# An antibody Fv against a Streptomycetaceae HTH crp-type domain protein

The starting design is an antibody Fv against an HTH crp-type domain-containing protein from Streptomycetaceae. Its light chain lies against a target helix, and its heavy chain holds the loop that follows. All structures and binding outcomes here are computed, not measured.

Target: MMLYSSTALWSILPDLDLPPATMRVLARLQSVQQPGGLIVESQVDMAGALGLSQVTVSRSMRTLRERNLVIGPRGAKRLHPLIAGYASSEDYERAAIEAVRRDDIPDITVPLYVQPPPRVGHAPPLSAVS

Starting design: VH: EVQLVESGGGLVQPGGSLRLSCAASEFPISKVNISWVRQAPGKGLEWVSVIDRRGDIYYADSVKGRFTISRDNSKNTLYLQMNSLRAEDTGVYYCARLQSIELNYWGQGTLVTVSS VL: DIQMTQSPSSLSASVGDRVTITCQASQDIYNFLNWYQQKPGKAPKLLIFDASKLATGVPSRFSASGSGTDFTFTISSLQPEDIATYYCHQTMYDIDTFGQGTRLEIK

The two are predicted to dock like this:
Amino acid sequence: MMLYSSTALWSILPDLDLPPATMRVLARLQSVQQPGGLIVESQVDMAGALGLSQVTVSRSMRTLRERNLVIGPRGAKRLHPLIAGYASSEDYERAAIEAVRRDDIPDITVPLYVQPPPRVGHAPPLSAVS
Amino acid sequence: EVQLVESGGGLVQPGGSLRLSCAASEFPISKVNISWVRQAPGKGLEWVSVIDRRGDIYYADSVKGRFTISRDNSKNTLYLQMNSLRAEDTGVYYCARLQSIELNYWGQGTLVTVSS
Amino acid sequence: DIQMTQSPSSLSASVGDRVTITCQASQDIYNFLNWYQQKPGKAPKLLIFDASKLATGVPSRFSASGSGTDFTFTISSLQPEDIATYYCHQTMYDIDTFGQGTRLEIK
């Protein structure tokens, strides 16, 4: 099944400063996601697939959640809408607008990025951790 | 329980000023988008202003230059400073969280009357 | 500015009737449209979000559909407690816009 996704992850990836194992976990999540970024694979299965310890996967997931690259409650975690894959380009466009306009979808945290001045009606600006 | 409680309404002369407050509970006001919406007697809802979670501020054209939205995160309170008031500014003023996924919250409203 | 045009401005119907209210946006708002019920002296109450989804606790006689610029709100069997003014509300852009409202009366 082919999913539509933007280049948004690729444009911020150099500035995310993720540990190598966390990069591998993120890549795994991208490859096995259900439409809308839904995460259904267990950390045990992910660890087996990546050849990583379960502790390493758990710590990697914590980092991804701290950056809002993975969001949602414990039973329904998903990739952030801006970096998720979708069944259609229209689904992506709607999800991107949602991420900008809704106040309960947090911004992705990019620790090396200085947030630009606020703008009107477009994709949300990224925020710096510091 | 989530609450938004407006205060500061009253009777004021045209050209006067008034400051409205909206105290929020159960969520940090700095993490959400909070709007002011007004309703003239017997009329429809009119959106007035918002301060979003990123700190960006927008106004309806009808109030731009006369009204100032602000917040005090330490008091978890939203404000609307209204200057150069006109008779058409008369109405009930609500603060509201309008842009969560499936929820919104409204206060009870505070009445502003601008008459000579 | 985006405009939201609601039709009709007022409506009189009998208990048990099917009631339809429409809302038209001057620009594409995808599905970022809410419907509210407001009773006299009360703050508005959210009935429908994202153009078609029922808010928690809202009776199933309420429904809505549409996307883009044309939206429809329906009460399948009008009840006496449904006397209210109904508003559409776009949440797509930096500013919000409400329709002018539809006052619904019985009889």

Binder residues are marked heavy or light, and unmarked residues belong to the target. Numbering is sequential along each chain.

Heavy Val32, Asn33, Arg53, Arg97 and Gln99 surround target Asp103, while heavy Arg53 and Arg54 form salt bridges with target Asp107. Light Tyr30, Phe32 and Met92 cover target Ile97.

## The acidic loop and its neighboring helix

Q: Could heavy Arg54Gln + light Phe32Ser boost binding? The arginine contacts Asp107, Pro125 and the Val100 backbone; the phenylalanine rests against Arg94, Ile97, Glu98 and Arg102.

A: No, predicted binding falls sharply, and no reliable pose emerges. Losing the charge, the aromatic surface or both could explain this.

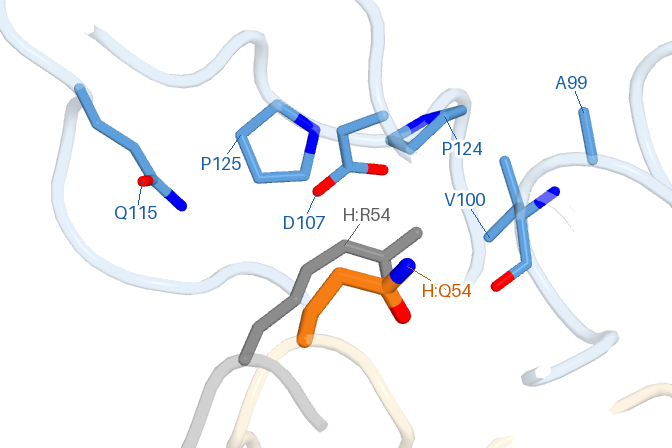
Heavy Arg54Gln overlaid on the incumbent's pose, old side chain gray and new orange, with target residues including Val100 and Asp107 in blue. These views use one predicted model apiece and draw its polar contacts as dashes; only those that persist from model to model count as bonds in the text.

Q: What verdict describes the effect of heavy Val32Lys + heavy Arg97Lys? The valine touches Asp103, and the arginine pairs with its charge.

A: None: predicted binding is about level, and the incumbent stays. Both lysines keep those contacts, suggesting that either positive side chain can serve at heavy 97.

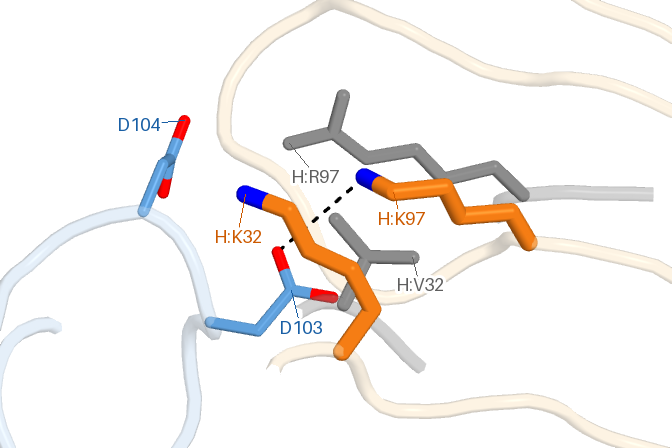
Heavy Val32Lys + heavy Arg97Lys beside Asp103 and Asp104.

Q: Is heavy Lys31Arg + heavy Arg53His better, worse or a tie? The lysine grazes Asp103. Heavy Arg53 lies against Asp103, pairs with Asp107 and hydrogen-bonds to the Arg102 and Ile105 backbones.

A: Far worse, by prediction, with no dependable pose. Histidine, shorter and mostly uncharged, probably cannot maintain that network.

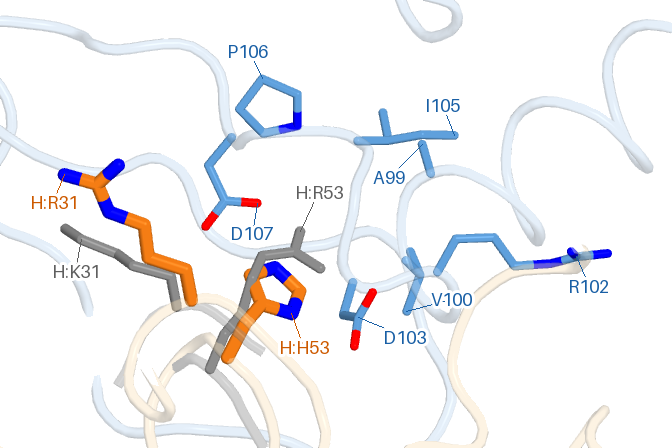
Heavy Lys31Arg + heavy Arg53His overlaid on the incumbent's pose near Asp103 and Asp107.

## Around target Arg101

Q: Is heavy Asn33Arg + heavy Tyr58Asp + light Met92Tyr affinity-enhancing, affinity-reducing or neutral? The asparagine hydrogen-bonds with Arg101 and Asp103, heavy Tyr58 brushes Val120, and the methionine contacts Ile97 and Arg101.

A: Affinity-reducing, as modelled. The binder sits differently, with heavy Arg33 near the like-charged Arg74, heavy Asp58 paired with Arg62, and light Tyr92 against Gly72 and Pro73. The larger side chains may not fit the original site.

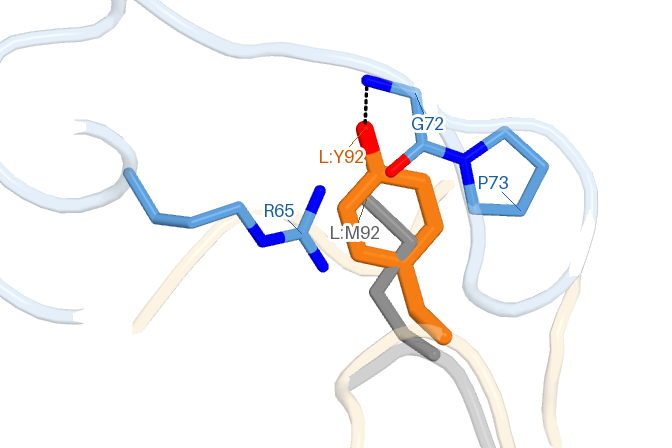
Light Met92Tyr near Gly72 and Pro73, with the old binder overlaid on the new pose.

Q: Would skipping heavy Val32Arg + light Asp94Glu mean missing a better design? The valine touches Asp103, and the aspartate forms a salt bridge with Arg101.

A: Yes, predicted binding improves, and this becomes the incumbent. Heavy Arg32 adds a salt bridge to Asp103 and a hydrogen bond to its backbone. Light Glu94 gives up the Arg101 bridge, while heavy Asp56 gains one with Arg119. The gains plausibly outweigh the loss, though neither substitution is tested alone.

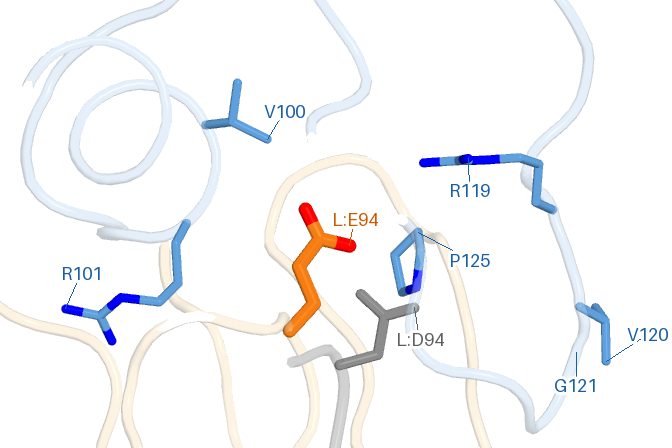
Light Asp94Glu with Val100, Arg101 and Arg119.

Q: Does heavy Arg32Tyr + heavy Ile101Gly + light Glu94Asp affect binding? The arginine grips Asp103, the isoleucine lies against Arg102 and Asp104, and the glutamate grazes Val100.

A: It seems to: computed binding weakens greatly. Light Asp94 regains its Arg101 bridge, but the pose shifts, tyrosine only rests against Asp103, and glycine hardly reaches Arg102. A looser hold on the loop is the likely cost.

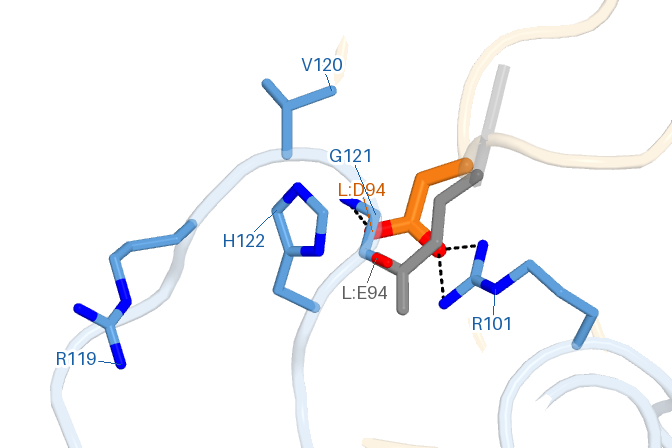
Light Glu94Asp near Arg101 and Arg119, with the old binder overlaid on the new pose.

## Heavy CDR2 and its neighbors

Q: Could heavy Asp56Asn + heavy Gln99Ser boost binding? The aspartate pairs with Arg119, and the glutamine bonds backbone to backbone with Asp103.

A: No, predicted binding stays about level, and the incumbent remains. Serine keeps the backbone bond, which needs no particular side chain. Asparagine still touches Arg119 without the salt bridge, and a new bridge from light Asp96 to Arg101 may compensate.

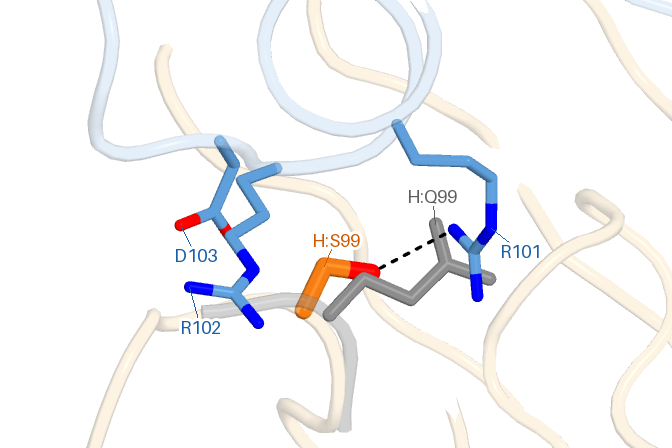
Heavy Gln99Ser beside Arg101, Arg102 and Asp103.

Q: What verdict describes the effect of heavy Arg53His + heavy Tyr58Ser + light Phe32Ile? The arginine links Asp107 with the loop backbone, the tyrosine contacts Arg119 and Gly121, and the phenylalanine covers Arg94, Ile97 and Glu98.

A: Decline, and the predicted drop is large. No trustworthy pose results. Histidine at heavy 53 is again a suspect, although two aromatic rings also disappear.

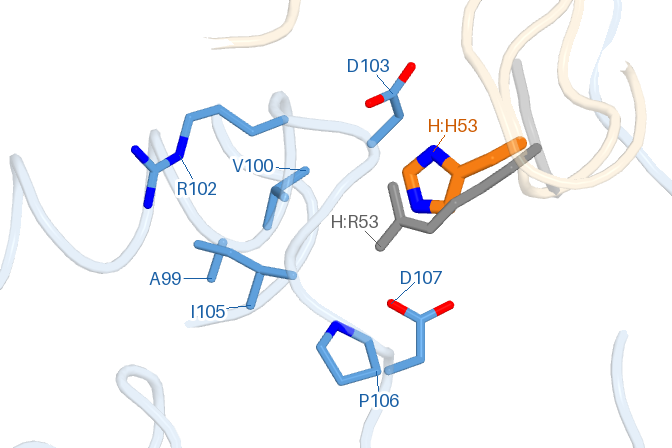
Heavy Arg53His overlaid on the incumbent's pose near Arg102, Ile105 and Asp107.

Q: Is heavy Arg53Lys + heavy Gln99Thr + light Thr91Ser better, worse or a tie? The arginine holds Asp107 and the loop backbone, the glutamine bonds with Asp103, and light Thr91 brushes Arg101.

A: A predicted tie, so the incumbent stays. Lysine preserves the arginine's contacts and adds the Ala99 backbone, suggesting that length and positive charge matter here. Heavy Thr99 loses its backbone bond, while light Ser91 gains one to Arg101.

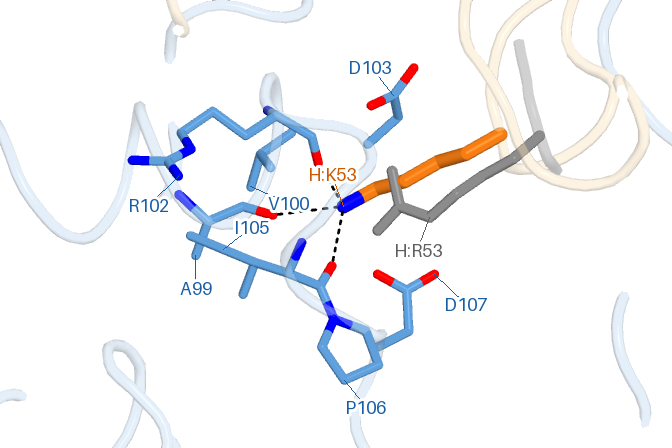
Heavy Arg53Lys among Ala99, Arg102, Ile105 and Asp107.

Q: Is heavy Arg54Ser + heavy Ile57Thr + heavy Ile101Lys affinity-enhancing, affinity-reducing or neutral? The arginine engages Val100 and Asp107, heavy Ile57 runs along Arg119 to Gly121, and heavy Ile101 touches Arg102 and Asp104.

A: Strongly affinity-reducing, by prediction. The pose shifts, serine and threonine make no lasting contact, and lysine sits against the positive Arg102. Lost attraction and added repulsion probably both contribute.

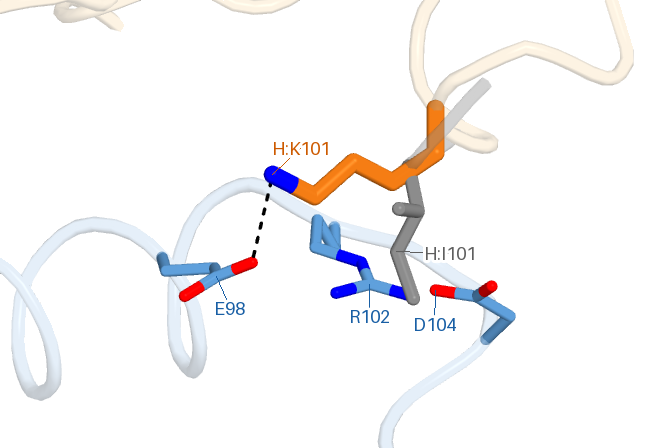
Heavy Ile101Lys with Glu98, Arg102 and Asp104.

Q: Would skipping heavy Arg53Ile + heavy Ile57Val mean missing a better design? The arginine secures Asp107 and the loop backbone; heavy Ile57 touches Val120 and shares backbone bonds with Arg119 and Gly121.

A: No, expected binding drops steeply, with no convincing pose. The change to valine is conservative, so the likelier cause is heavy Ile53, whose side chain offers neither charge nor hydrogen bonds.

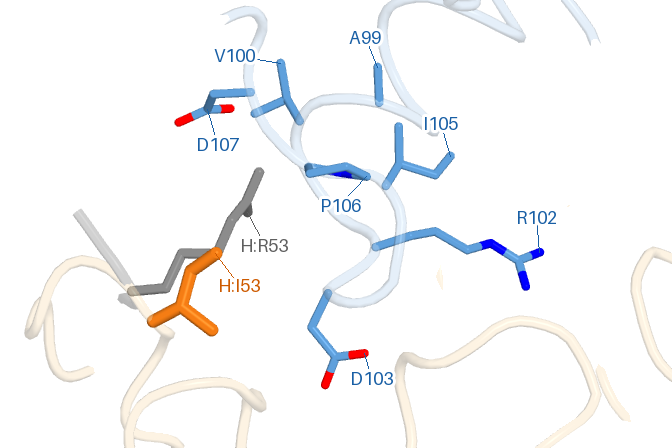
Heavy Arg53Ile near Asp103, Ile105 and Asp107.

## Where both chains meet the helix and loop

Q: Does heavy Asn33Trp + light Met92Trp affect binding? The asparagine hydrogen-bonds with Arg101 and Asp103, and the methionine leans on Ile97.

A: It seems to: predicted binding is much weaker, and the pose is uncertain. Two bulky rings may crowd the junction of helix and loop.

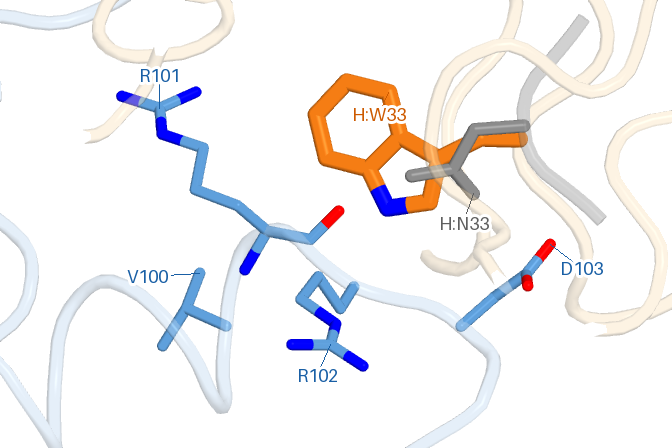
Heavy Asn33Trp beside Arg101 and Asp103.

Q: Could heavy Asp56Asn + light Asn31Asp + light Tyr93Glu boost binding? Heavy Asp56 pairs with Arg119, light Asn31 grazes Arg94, and the tyrosine touches Pro124.

A: Yes, predicted binding rises, making this the incumbent. Light Asp31 and light Asp50 both gain salt bridges to Arg94. Light Glu93 only brushes Arg101, and heavy Asn56 releases Arg119. Better charge pairing at Arg94 is a plausible reason, though the substitutions are not separated.

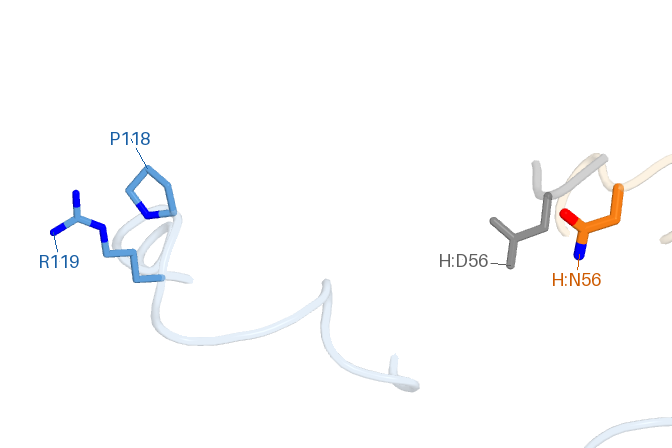
Heavy Asp56Asn with Pro118 and Arg119.

Q: What verdict describes the effect of heavy Arg32Lys + heavy Arg53Leu + heavy Ser100Arg? Both arginines touch Asp103, heavy Arg53 also holds Asp107, and the serine hydrogen-bonds with Arg102 and Asp104.

A: Decline, predicted to be severe, with no credible pose. Leucine cannot replace the polar contacts, and heavy Arg100 may repel Arg102.

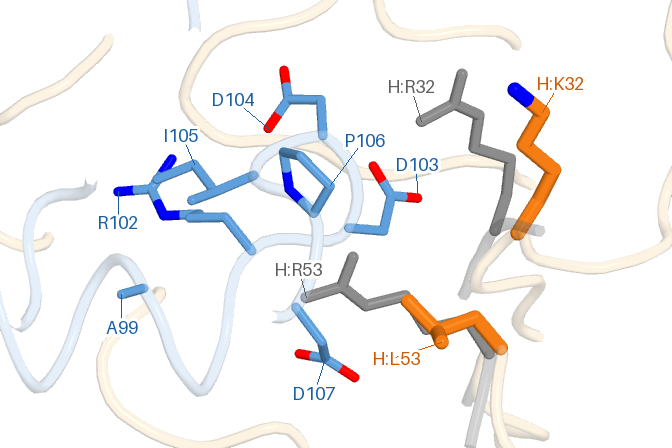
Heavy Arg32Lys + heavy Arg53Leu overlaid on the incumbent's pose near Asp103 and Asp107.

Q: Is heavy Arg97Val + heavy Ser100Thr + light Phe32Met better, worse or a tie? The arginine pairs with Asp103, the serine bonds with Arg102 and Asp104, and the phenylalanine covers the helix and Arg102.

A: Far worse, as computed. Valine and threonine only skim the target, while methionine keeps the helix contacts but loses Arg102. The missing Asp103 salt bridge probably contributes.

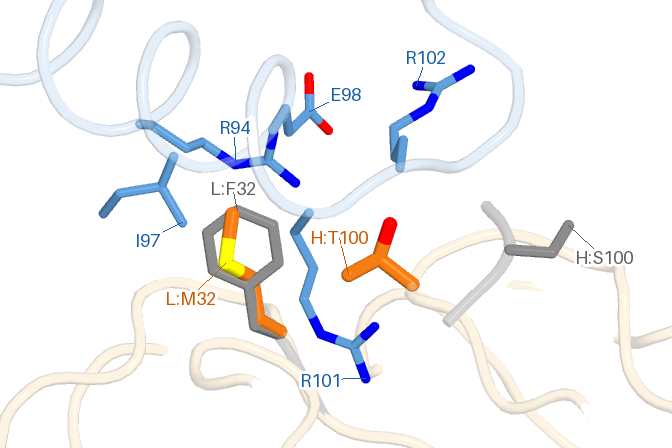
Heavy Ser100Thr + light Phe32Met near Ile97 and Arg102, with the old binder overlaid on the new pose.

Q: Is heavy Asp52Tyr + light Glu94Asp affinity-enhancing, affinity-reducing or neutral? Heavy Asp52 has no stable target contact, and the glutamate brushes Arg101.

A: Affinity-reducing, by prediction. Light Asp94 still only brushes Arg101. Tyrosine settles against Arg101, while heavy Ile101 loses contacts with Arg102, Asp104 and Ile105. The added bulk may disturb how the loop sits.

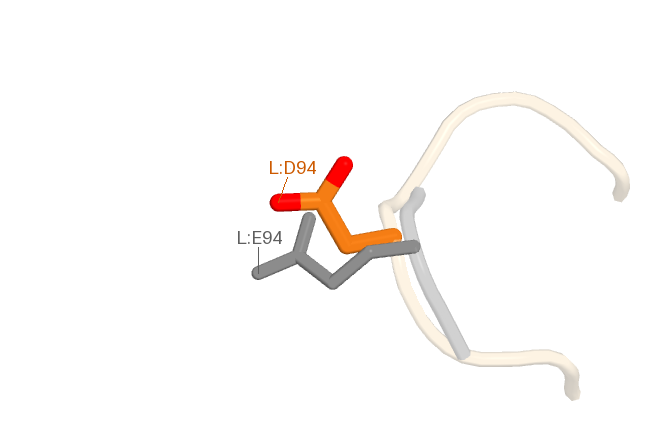
Light Glu94Asp, with the old binder overlaid on the new pose and no target residue close enough to draw.

## The whole interface

The best design carries heavy Val32Arg + heavy Asp56Asn + light Asn31Asp + light Tyr93Glu + light Asp94Glu. It is predicted to bind better than the start, with moderate confidence in its interface.

Final design: VH: EVQLVESGGGLVQPGGSLRLSCAASEFPISKRNISWVRQAPGKGLEWVSVIDRRGNIYYADSVKGRFTISRDNSKNTLYLQMNSLRAEDTGVYYCARLQSIELNYWGQGTLVTVSS VL: DIQMTQSPSSLSASVGDRVTITCQASQDIYDFLNWYQQKPGKAPKLLIFDASKLATGVPSRFSASGSGTDFTFTISSLQPEDIATYYCHQTMEEIDTFGQGTRLEIK

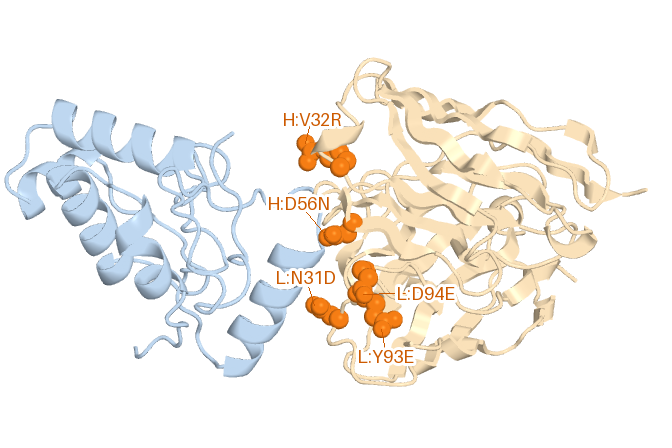
The final complex, target pale blue and binder pale orange, with side chains changed from the start as orange spheres.

The predictions favor positive side chains facing the acidic loop: heavy Arg32 and heavy Arg97 at Asp103, and heavy Arg53 and heavy Arg54 at Asp107. Lysine appears acceptable at heavy 53 and 97. Compact, polar heavy Asn33 and heavy Ser100 supply hydrogen bonds, and heavy Ile101 supplies nonpolar packing. Along the helix, the favored design keeps light Tyr30, light Phe32 and light Met92 over Ile97, with acidic light Asp31 and light Asp50 facing Arg94.

Because substitutions come in groups, lessons about single positions remain inferences. Still, the predictions disfavor removing the charge at heavy 53, 54 or 97, replacing the ring at light 32, adding bulk at heavy 33, heavy 52 or light 92, and placing positive charge beside target Arg102.